# Nanobody replacements against a DUF493 domain-containing protein

The surface this nanobody covers is a set of β-strands, together with a neighboring helix, a short loop and a stretch near the target's N-terminus. The target is a DUF493 domain-containing protein from an uncultured Victivallis species.

Target sequence: MSEEPMKIRGEELKFPVDWEYRIIVDAAREENVRKEVEGCLRSHGISPTIHEGLHSGGGKYRTLKVPVTLLDRGMMDSLSADLAKIEGVKFLL

Starting nanobody: EVQLQASGGGLVQPGGSLRLSCAASGITLSSYHVSWYRQAPGKQREVVATIDVGGITLYQDSVEGRFTISRDMAKNTVYLQMNSLKPEDTAVYFCNAQDADRIGLQYWGQGTQVTVSS

Computed backbone of the complex, before any changes:
């Protein structure tokens, strides 16, 4: 009971890490973006797993949830850059 | 020092409303994707709403139409307006801010308890 209230600072990730990308996409492009994400994951040696995530109230945007195990920062940066380049991706979380 | 201060939880009757606040210091929330997560006893933490750096709002199916995420840039605060509350909304609610430019850099707020008693 002597513990101070926890003060949370921004932290660098400790690798390897189980990360879940949340990829915000135009709903109209979701099927094509899903296919591109699958190809991107396979090109990085990752078996694709993609789940539905949050969506916008108007239905214009959807989120694809993509759990991956990232071995180091270089892998994270490389995969993130490739995912962010996919046409129809608004933001990568 | 960065702090996210989550507040506004409480005990409400089913159908009631609460507004949660996530006030930030040490960072400017307009440069961050901000999410509300919740964790019920014995369950995994789950994201319920997000407002991205560009202002796009996103919701879990179970809260869409009932919850509204918004931000006040002048107060450096993100809100979660929770209407039509149900017993299954009972959980500890956490806010999370993720840097828009450096993936993986994030901050967590302390939890605020929401209890909807039937």
């Amino acid at each position: 009971m002597s513990e101070e209230p926890m003060k949370i600072r921004g932290e660098e990730l400790k690798f390897p890490v189980d990360w879940e990308y949340r990829i915000i996409v135009d709903a109209a492009r979701e099927e094509n973006v899903r296919k591109e994400v699958e190809g991107c994951l396979r090109s990085h040696g990752i078996s694709p797993t993609i789940h539905e995530g949050l969506h916008s109230g108007g239905g214009k945007y959807r989120t694809l949830k993509v759990p991956v195990t990232l071995l180091d920062r270089g892998m994270m940066d490389s995969l993130s850059a490739d995912l962010a380049k996919i046409e129809g991706v608004k933001f990568l979380l | 020092e960065v702090q996210l201060q989550a507040s506004g939880g409480g005990l409400v009757q089913p159908g009631g409303s609460l507004r949660l606040s996530c006030a930030a210091s040490g960072i400017t929330l307009s440069s961050y994707h901000v999410s509300w997560y919740r964790q019920a006893p014995g369950k995994q933490r789950e994201v319920v709403a997000t407002i991205d750096v560009g202002g796009i709002t996103l919701y879990q199916d179970s809260v869409e139409g009932r919850f509204t995420i918004s931000r006040d840039m002048a107060k450096n605060t993100v809100y979660l307006q929770m209407n039509s509350l149900k017993p299954e909304d009972t959980a500890v609610y956490f806010c999370n801010a993720q840097d828009a430019d450096r993936i993986g850099l994030q901050y967590w707020g302390q939890g605020t308890q929401v209890t909807v008693s039937s």

All structures here are computed, and every binding outcome is a prediction from the modeled interface, not a measurement. Numbering runs sequentially along each chain and follows no antibody scheme. Each trial is made on, and compared with, the template: the best design so far, initially the starting nanobody.

## Trial 1: L58→F

Binder L58, in CDR2, lies against target I24, L54, H55, S56 and Y61. Following L58→F, the binder is predicted to bind more weakly. Phenylalanine reaches the same residues, while binder E64 loses its packing against target H55. The contacts explain little, though a rigid ring may fit here less well than leucine. The template is unchanged.

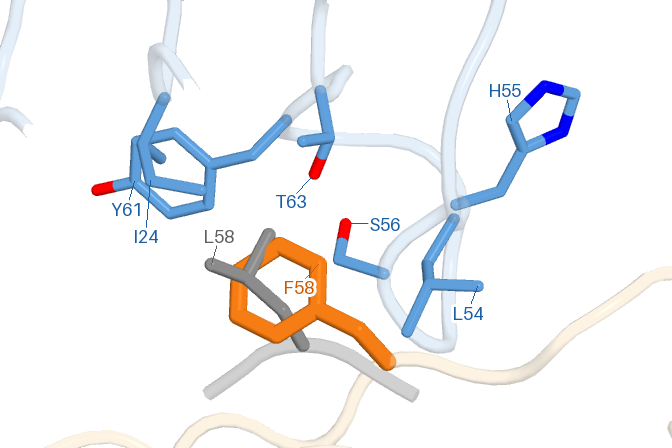
L58→F beside target I24, L54, H55 and Y61, with the old side chain gray, the new one orange and target residues blue. Throughout, dashed lines are the polar contacts of just the one model drawn; the description keeps to bonds found in a majority of the models.

## Trial 2: I103→V and L105→V

In CDR3, binder I103 touches target W19, M76 and L92 and makes a backbone hydrogen bond to R73, while binder L105 rests on target G10. With both replacements, the complex is predicted to form more readily, and this design becomes the template.

V103 keeps the hydrogen bond and now meets target W19, Y21, S80, L92 and L93. V105 only grazes target R73. Binder R102 gains packing against that arginine and a salt bridge to target D77. Shorter side chains may let the loop settle more closely, but neither replacement can be credited alone.

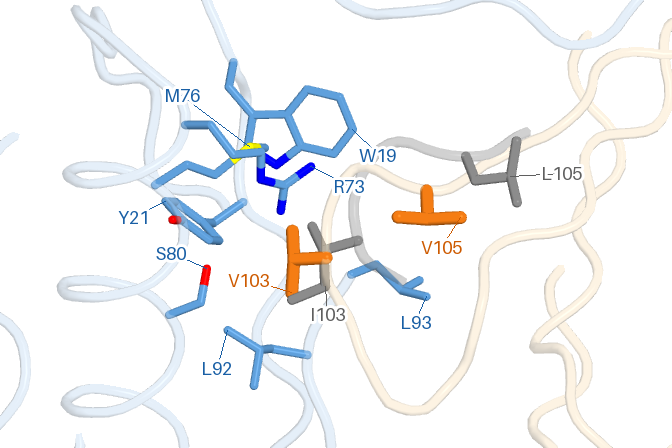
I103→V and L105→V, with target W19, Y21, R73, M76, S80, L92 and L93.

## Trial 3: L58→Q

In the new template, binder L58 contacts target I24, L54, H55 and S56. L58→Q is predicted to weaken binding. Glutamine keeps these neighbors and adds a hydrogen bond to target T63, while binder V103 loses target L93. The new bond probably does not repay placing a polar amide beside isoleucine and leucine. L58 stays.

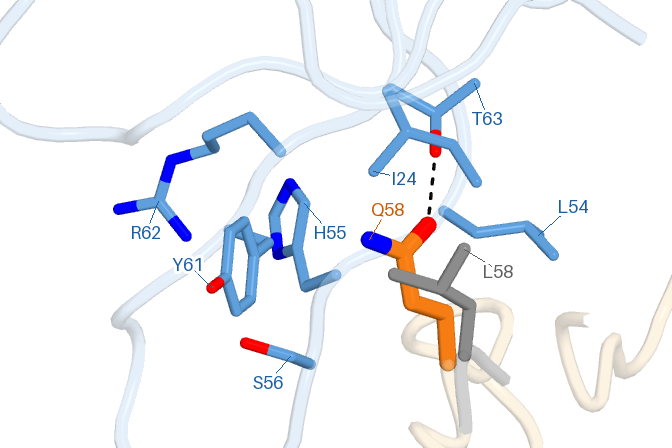
L58→Q among target I24, L54, H55, S56 and T63.

## Trial 4: T50→W

Binder T50, in CDR2, hydrogen-bonds to target R22. The predicted binding verdict for T50→W is much worse. Modeling yields no reliable arrangement of the complex, so there are no new contacts to read. A large indole plausibly cannot fit where a small hydroxyl-bearing side chain meets the arginine. T50 stays.

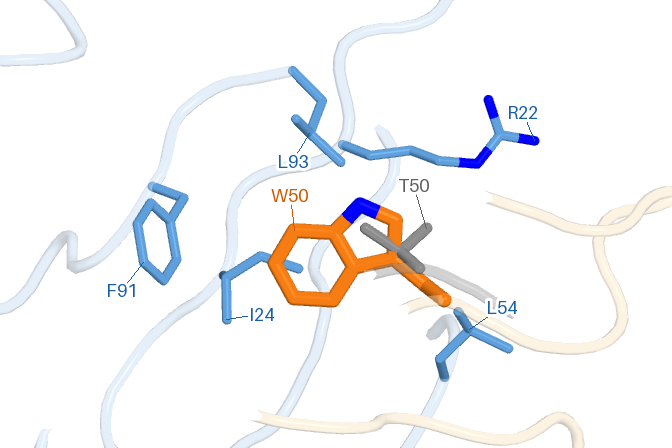
T50→W near target R22, I24, L54, F91 and L93.

## Trial 5: T50→F

Phenylalanine now replaces the same threonine, the hydrogen-bond partner of target R22. T50→F is predicted to be strongly affinity-reducing. The ring reaches target L93, but the hydrogen bond is gone, binder V47 leaves R22, and binder R102 loses its packing on target R73 and its bridge to D77. Both aromatic replacements suggest that this position needs to be small, polar or both. The template keeps T50.

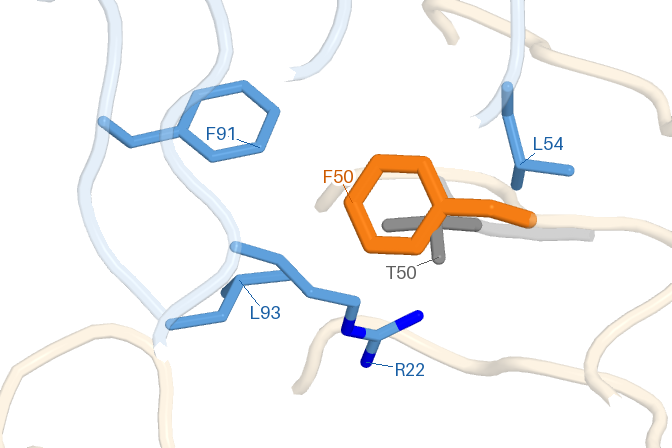
T50→F with target R22, L54, F91 and L93.

## Trial 6: H33→W and Q98→I

Binder H33, in CDR1, lies on target F91 and L93, and binder Q98, in CDR3, also touches L93. Together, H33→W and Q98→I are a large predicted loss for binding. The model cannot place the binder with confidence. Crowding around L93 is possible, but the effects of the two replacements cannot be separated, and neither is kept.

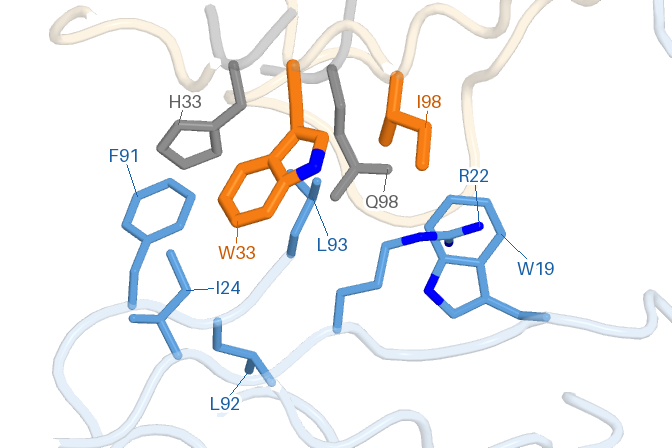
H33→W and Q98→I around target W19, F91, L92 and L93.

## Trial 7: L58→F

This replacement is tried again, now on the template carrying V103 and V105, where binder L58 touches target I24, L54, H55 and S56. Following L58→F, the binder is predicted to bind far more weakly.

The binder shifts, putting F58 against target I24, Y61, K90 and F91. Some new contacts form, but binder H33 leaves target F91 and L93, and binder S35 loses its hydrogen bond to target R22. The ring seems to be accommodated at the expense of the surrounding interface. The template is unchanged.

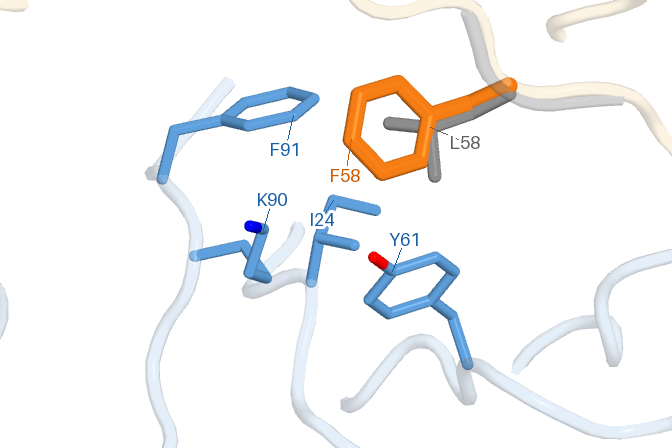
L58→F with target I24, Y61, K90 and F91, the old binder laid onto the new pose.

## Trial 8: H33→G

This replacement removes the binder side chain that covers target F91 and L93. With H33→G, the complex is predicted to form about as readily as before. Glycine hardly reaches either residue, but binder D52, V53 and L58 pick up contacts with target I24, F91 and R62, respectively. Either these compensate or the histidine contributes little. The template retains H33.

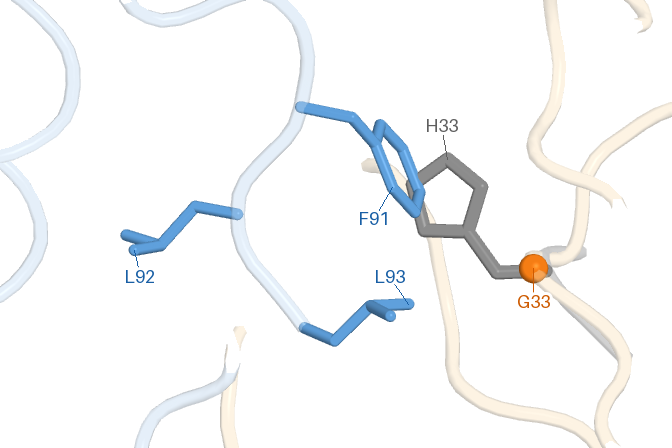
H33→G beside target F91, L92 and L93.

## Trial 9: V103→L

Binder V103 sits among target W19, Y21, S80, L92 and L93, with its backbone bonded to R73. V103→L is predicted to weaken binding greatly. Leucine keeps most of these contacts but trades S80 for M76, and binder R102 loses its salt bridge to target D77. The starting isoleucine also touched M76 in a design lacking that bridge, so a longer side chain may hold the loop in a less favorable position. V103 stays.

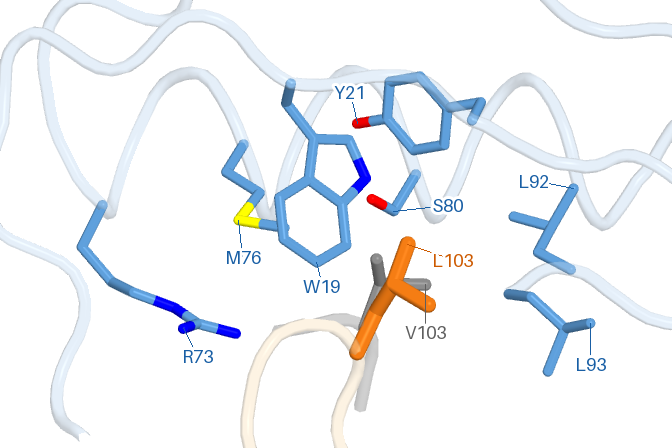
V103→L among target W19, Y21, M76, S80, L92 and L93.

## Trial 10: Y107→W

Binder Y107, in CDR3, rests on target G10. The predicted binding verdict for Y107→W is steady. Tryptophan touches target R9 as well as G10, without evident benefit. This part of the target's N-terminal loop appears to accept either aromatic side chain. The template keeps Y107.

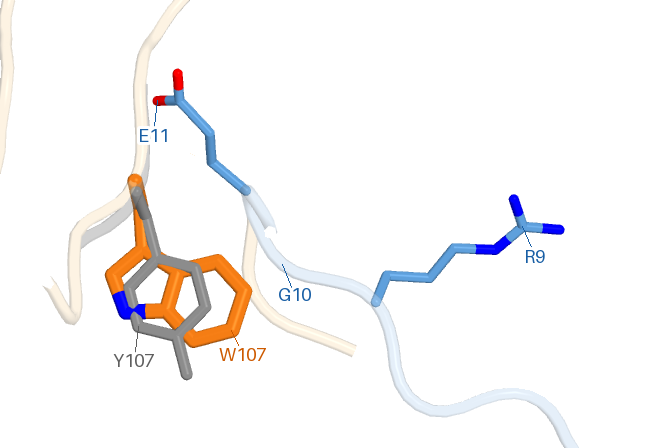
Y107→W alongside target R9, G10 and E11.

## Trial 11: L58→W

Tryptophan replaces the binder leucine that lies against target I24, L54, H55 and S56. L58→W is predicted to be sharply affinity-reducing. No dependable model of the complex emerges. Taken with the phenylalanine trials, this suggests that the site has too little room for an aromatic ring. L58 stays.

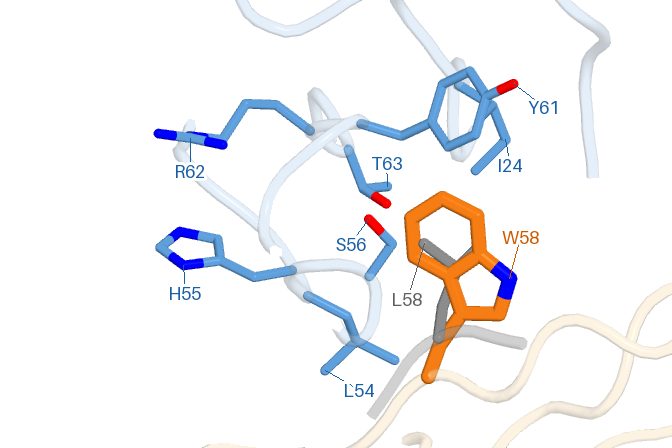
L58→W near target I24, L54, H55, S56 and Y61.

## Trial 12: L58→Y and V103→D

Binder L58 contacts target I24 and L54 through S56, while binder V103 occupies the largely nonpolar site around target W19, Y21, L92 and L93. The pair L58→Y and V103→D is a large predicted loss for binding.

The binder moves. Y58 keeps the leucine's neighbors and adds target Y61, but D103 makes no lasting contact, and binder R102 leaves target R73 and D77. A new salt bridge from binder D52 to target K90 does not make up for this. Both the ring at 58 and the charge at 103 could be costly, and their shares are unknown. Neither is kept.

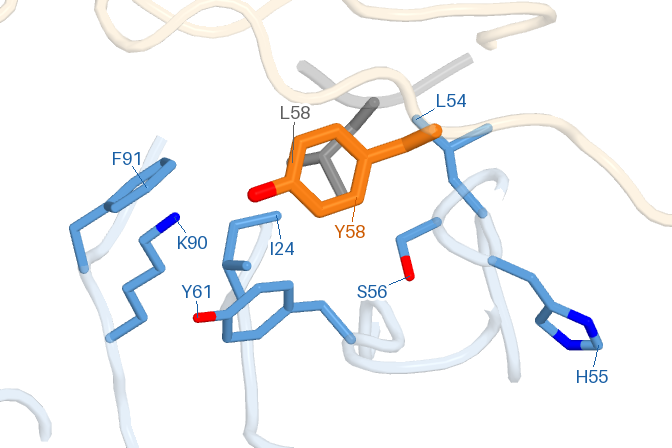
L58→Y with target I24, L54, H55, Y61, K90 and F91.

## Trial 13: Y59→M and Q106→L

Binder Y59, in CDR2, forms a backbone-to-backbone hydrogen bond with target H55, and binder Q106, in CDR3, touches target W19. Following Y59→M and Q106→L, the binder is predicted to bind about as strongly as before.

M59 preserves the bond, which needs no particular side chain. L106 contacts target L13 as well as W19, and binder W108 gains target E11. Both positions look tolerant, although opposing effects could cancel. The template is unchanged.

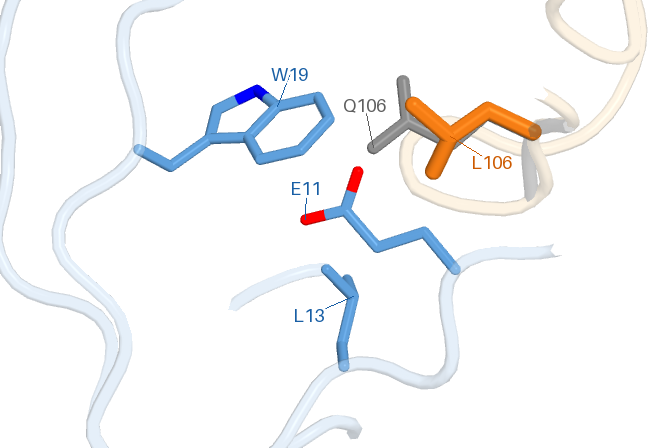
Q106→L beside target E11, L13 and W19.

## Trial 14: D52→L

Binder D52, in CDR2, lies against target F91. With D52→L, the complex is predicted to form more readily, and this design becomes the template. Leucine touches target I24, F91 and L93, a nonpolar patch on the strands. The likely reason is that it covers this patch without the cost of stripping water from a carboxylate.

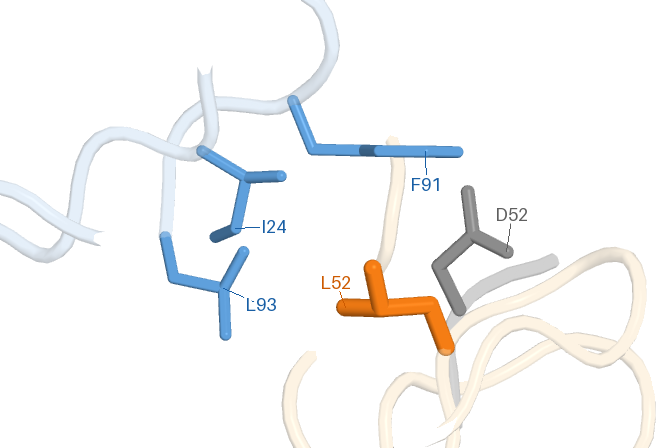
D52→L against target I24, F91 and L93.

## Trial 15: S35→D

Binder S35, in CDR1, hydrogen-bonds to target R22. S35→D is predicted to leave binding about as it is. Aspartate forms a salt bridge with R22, but binder T50 and V47 lose their contacts with that arginine, and binder I56 loses target F91. The charge pair seems to displace existing interactions instead of adding to them. S35 stays.

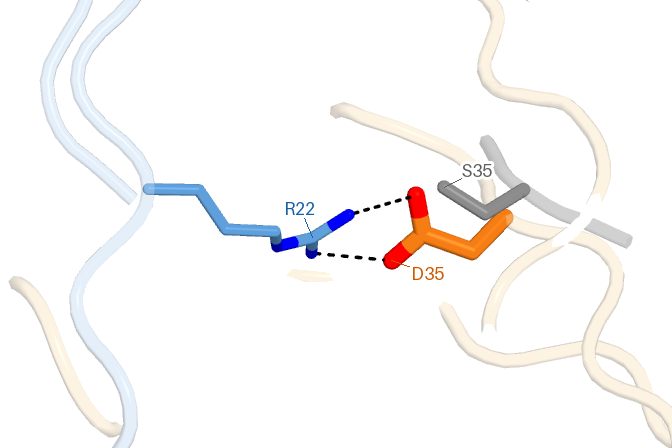
S35→D next to target R22.

## Trial 16: Q98→F

Binder Q98 touches target L93. The predicted binding verdict for Q98→F is much worse. The ring contacts target W19 and L93, but binder L52 and V103 both lose L93, and binder I56 loses target F91. Phenylalanine probably wedges into an already occupied region and pushes useful neighbors away. The template keeps Q98.

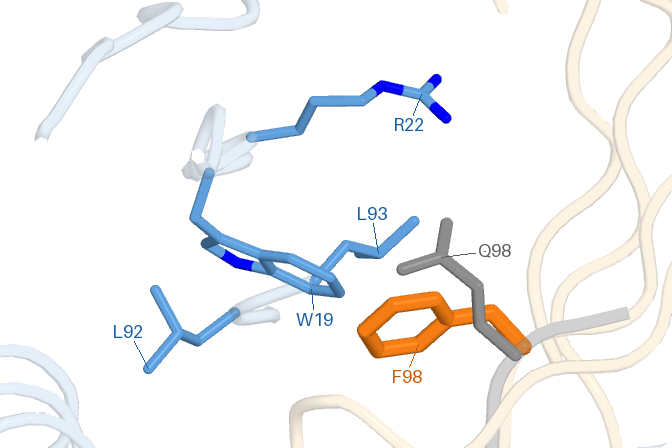
Q98→F near target W19, R22, L92 and L93.

## Trial 17: D99→F

Binder D99, in CDR3, has no persistent contact with the target. D99→F is predicted to be affinity-enhancing, and this design becomes the template.

Phenylalanine meets target I8. Binder V105 also gains target R9, Y107 hydrogen-bonds to the backbone of target G10, and the backbone of binder W108 bonds to target E11. A nonpolar partner for I8 may help the target's N-terminal loop settle along CDR3.

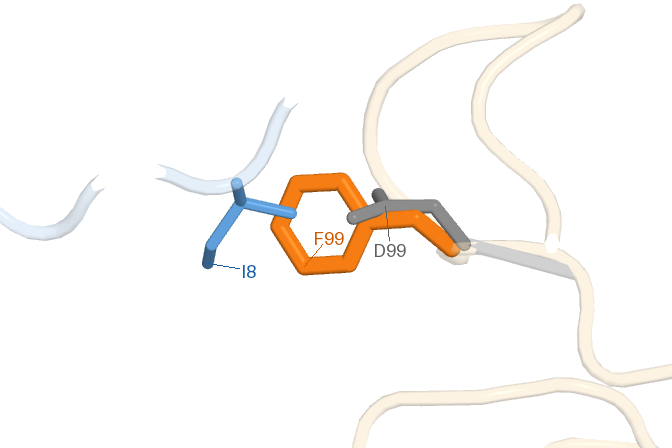
D99→F beside target I8.

## Trial 18: R102→D

Binder R102, in CDR3, forms a salt bridge with target D77 and lies against target R73 despite their like charges. R102→D is a large predicted loss for binding.

Aspartate pairs with R73, but the D77 bridge is gone. Binder V103 loses its backbone bond to R73 and its contact with target S80, and binder F99 leaves target I8. The long arginine apparently helps position CDR3, which outweighs any repulsion from R73. R102 stays.

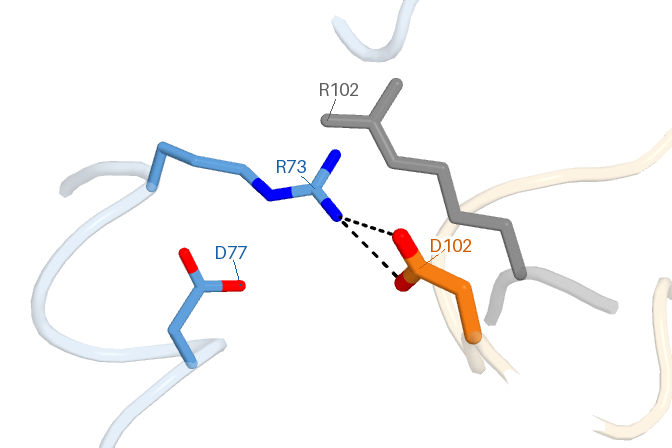
R102→D with target R73 and D77.

## Trial 19: L52→Q

Binder L52 covers target I24, F91 and L93. Following L52→Q, the binder is predicted to bind more weakly. Glutamine touches only F91, as aspartate did before trial 14. Since a neutral polar residue also falls short, leucine's advantage probably comes from nonpolar packing, beyond simply removing a charge. L52 stays.

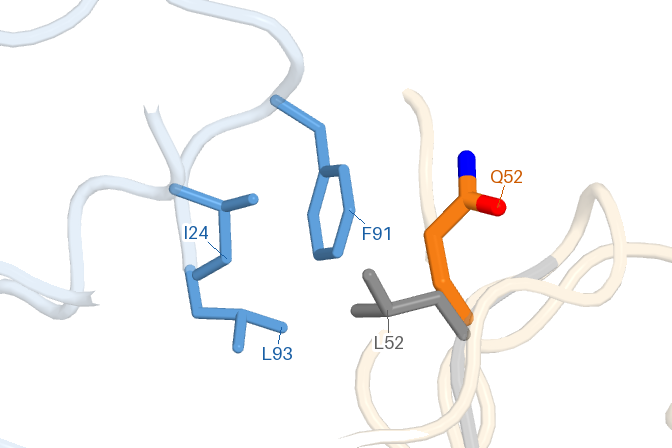
L52→Q beside target I24, F91 and L93.

## The final design

The best design is the template from trial 17, carrying D52→L, D99→F, I103→V and L105→V. It is predicted to bind far better than the starting nanobody, and its interface is modeled with confidence.

Final nanobody: EVQLQASGGGLVQPGGSLRLSCAASGITLSSYHVSWYRQAPGKQREVVATILVGGITLYQDSVEGRFTISRDMAKNTVYLQMNSLKPEDTAVYFCNAQFADRVGVQYWGQGTQVTVSS

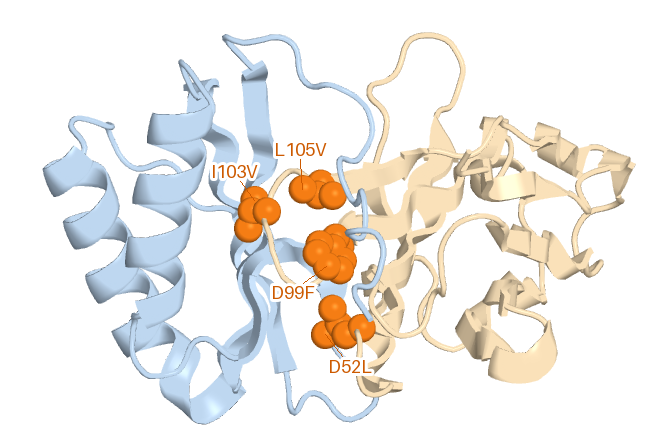
The final complex, with the target pale blue, the binder pale orange and the side chains that differ from the start as orange spheres.

## What the target wants from a binder

The predictions favor nonpolar side chains of the right size. Leucine at binder 52 covers target I24, F91 and L93, and leucine at 58 fits beside target I24 and L54. Compact valine at 103, introduced together with valine at 105, suits the site around target W19, Y21 and L92. Phenylalanine at 99 engages target I8 and appears to recruit the adjoining loop.

They also favor keeping the polar partners: threonine at binder 50 and serine or aspartate at 35 for target R22, and arginine at 102 for target D77. Backbone bonds from binder 59 to target H55 and from binder 103 to target R73 persist in the final design. Glycine at 33, tryptophan at 107 and the pair of M59 and L106 are tolerated without predicted gain.

The modeled results argue against aromatic rings at binder 50 and 58, phenylalanine at 98, polar residues at 52 and 58, leucine at 103 and aspartate at 102. On this surface, an added contact or salt bridge tends to bring no predicted benefit when it displaces the contacts around it.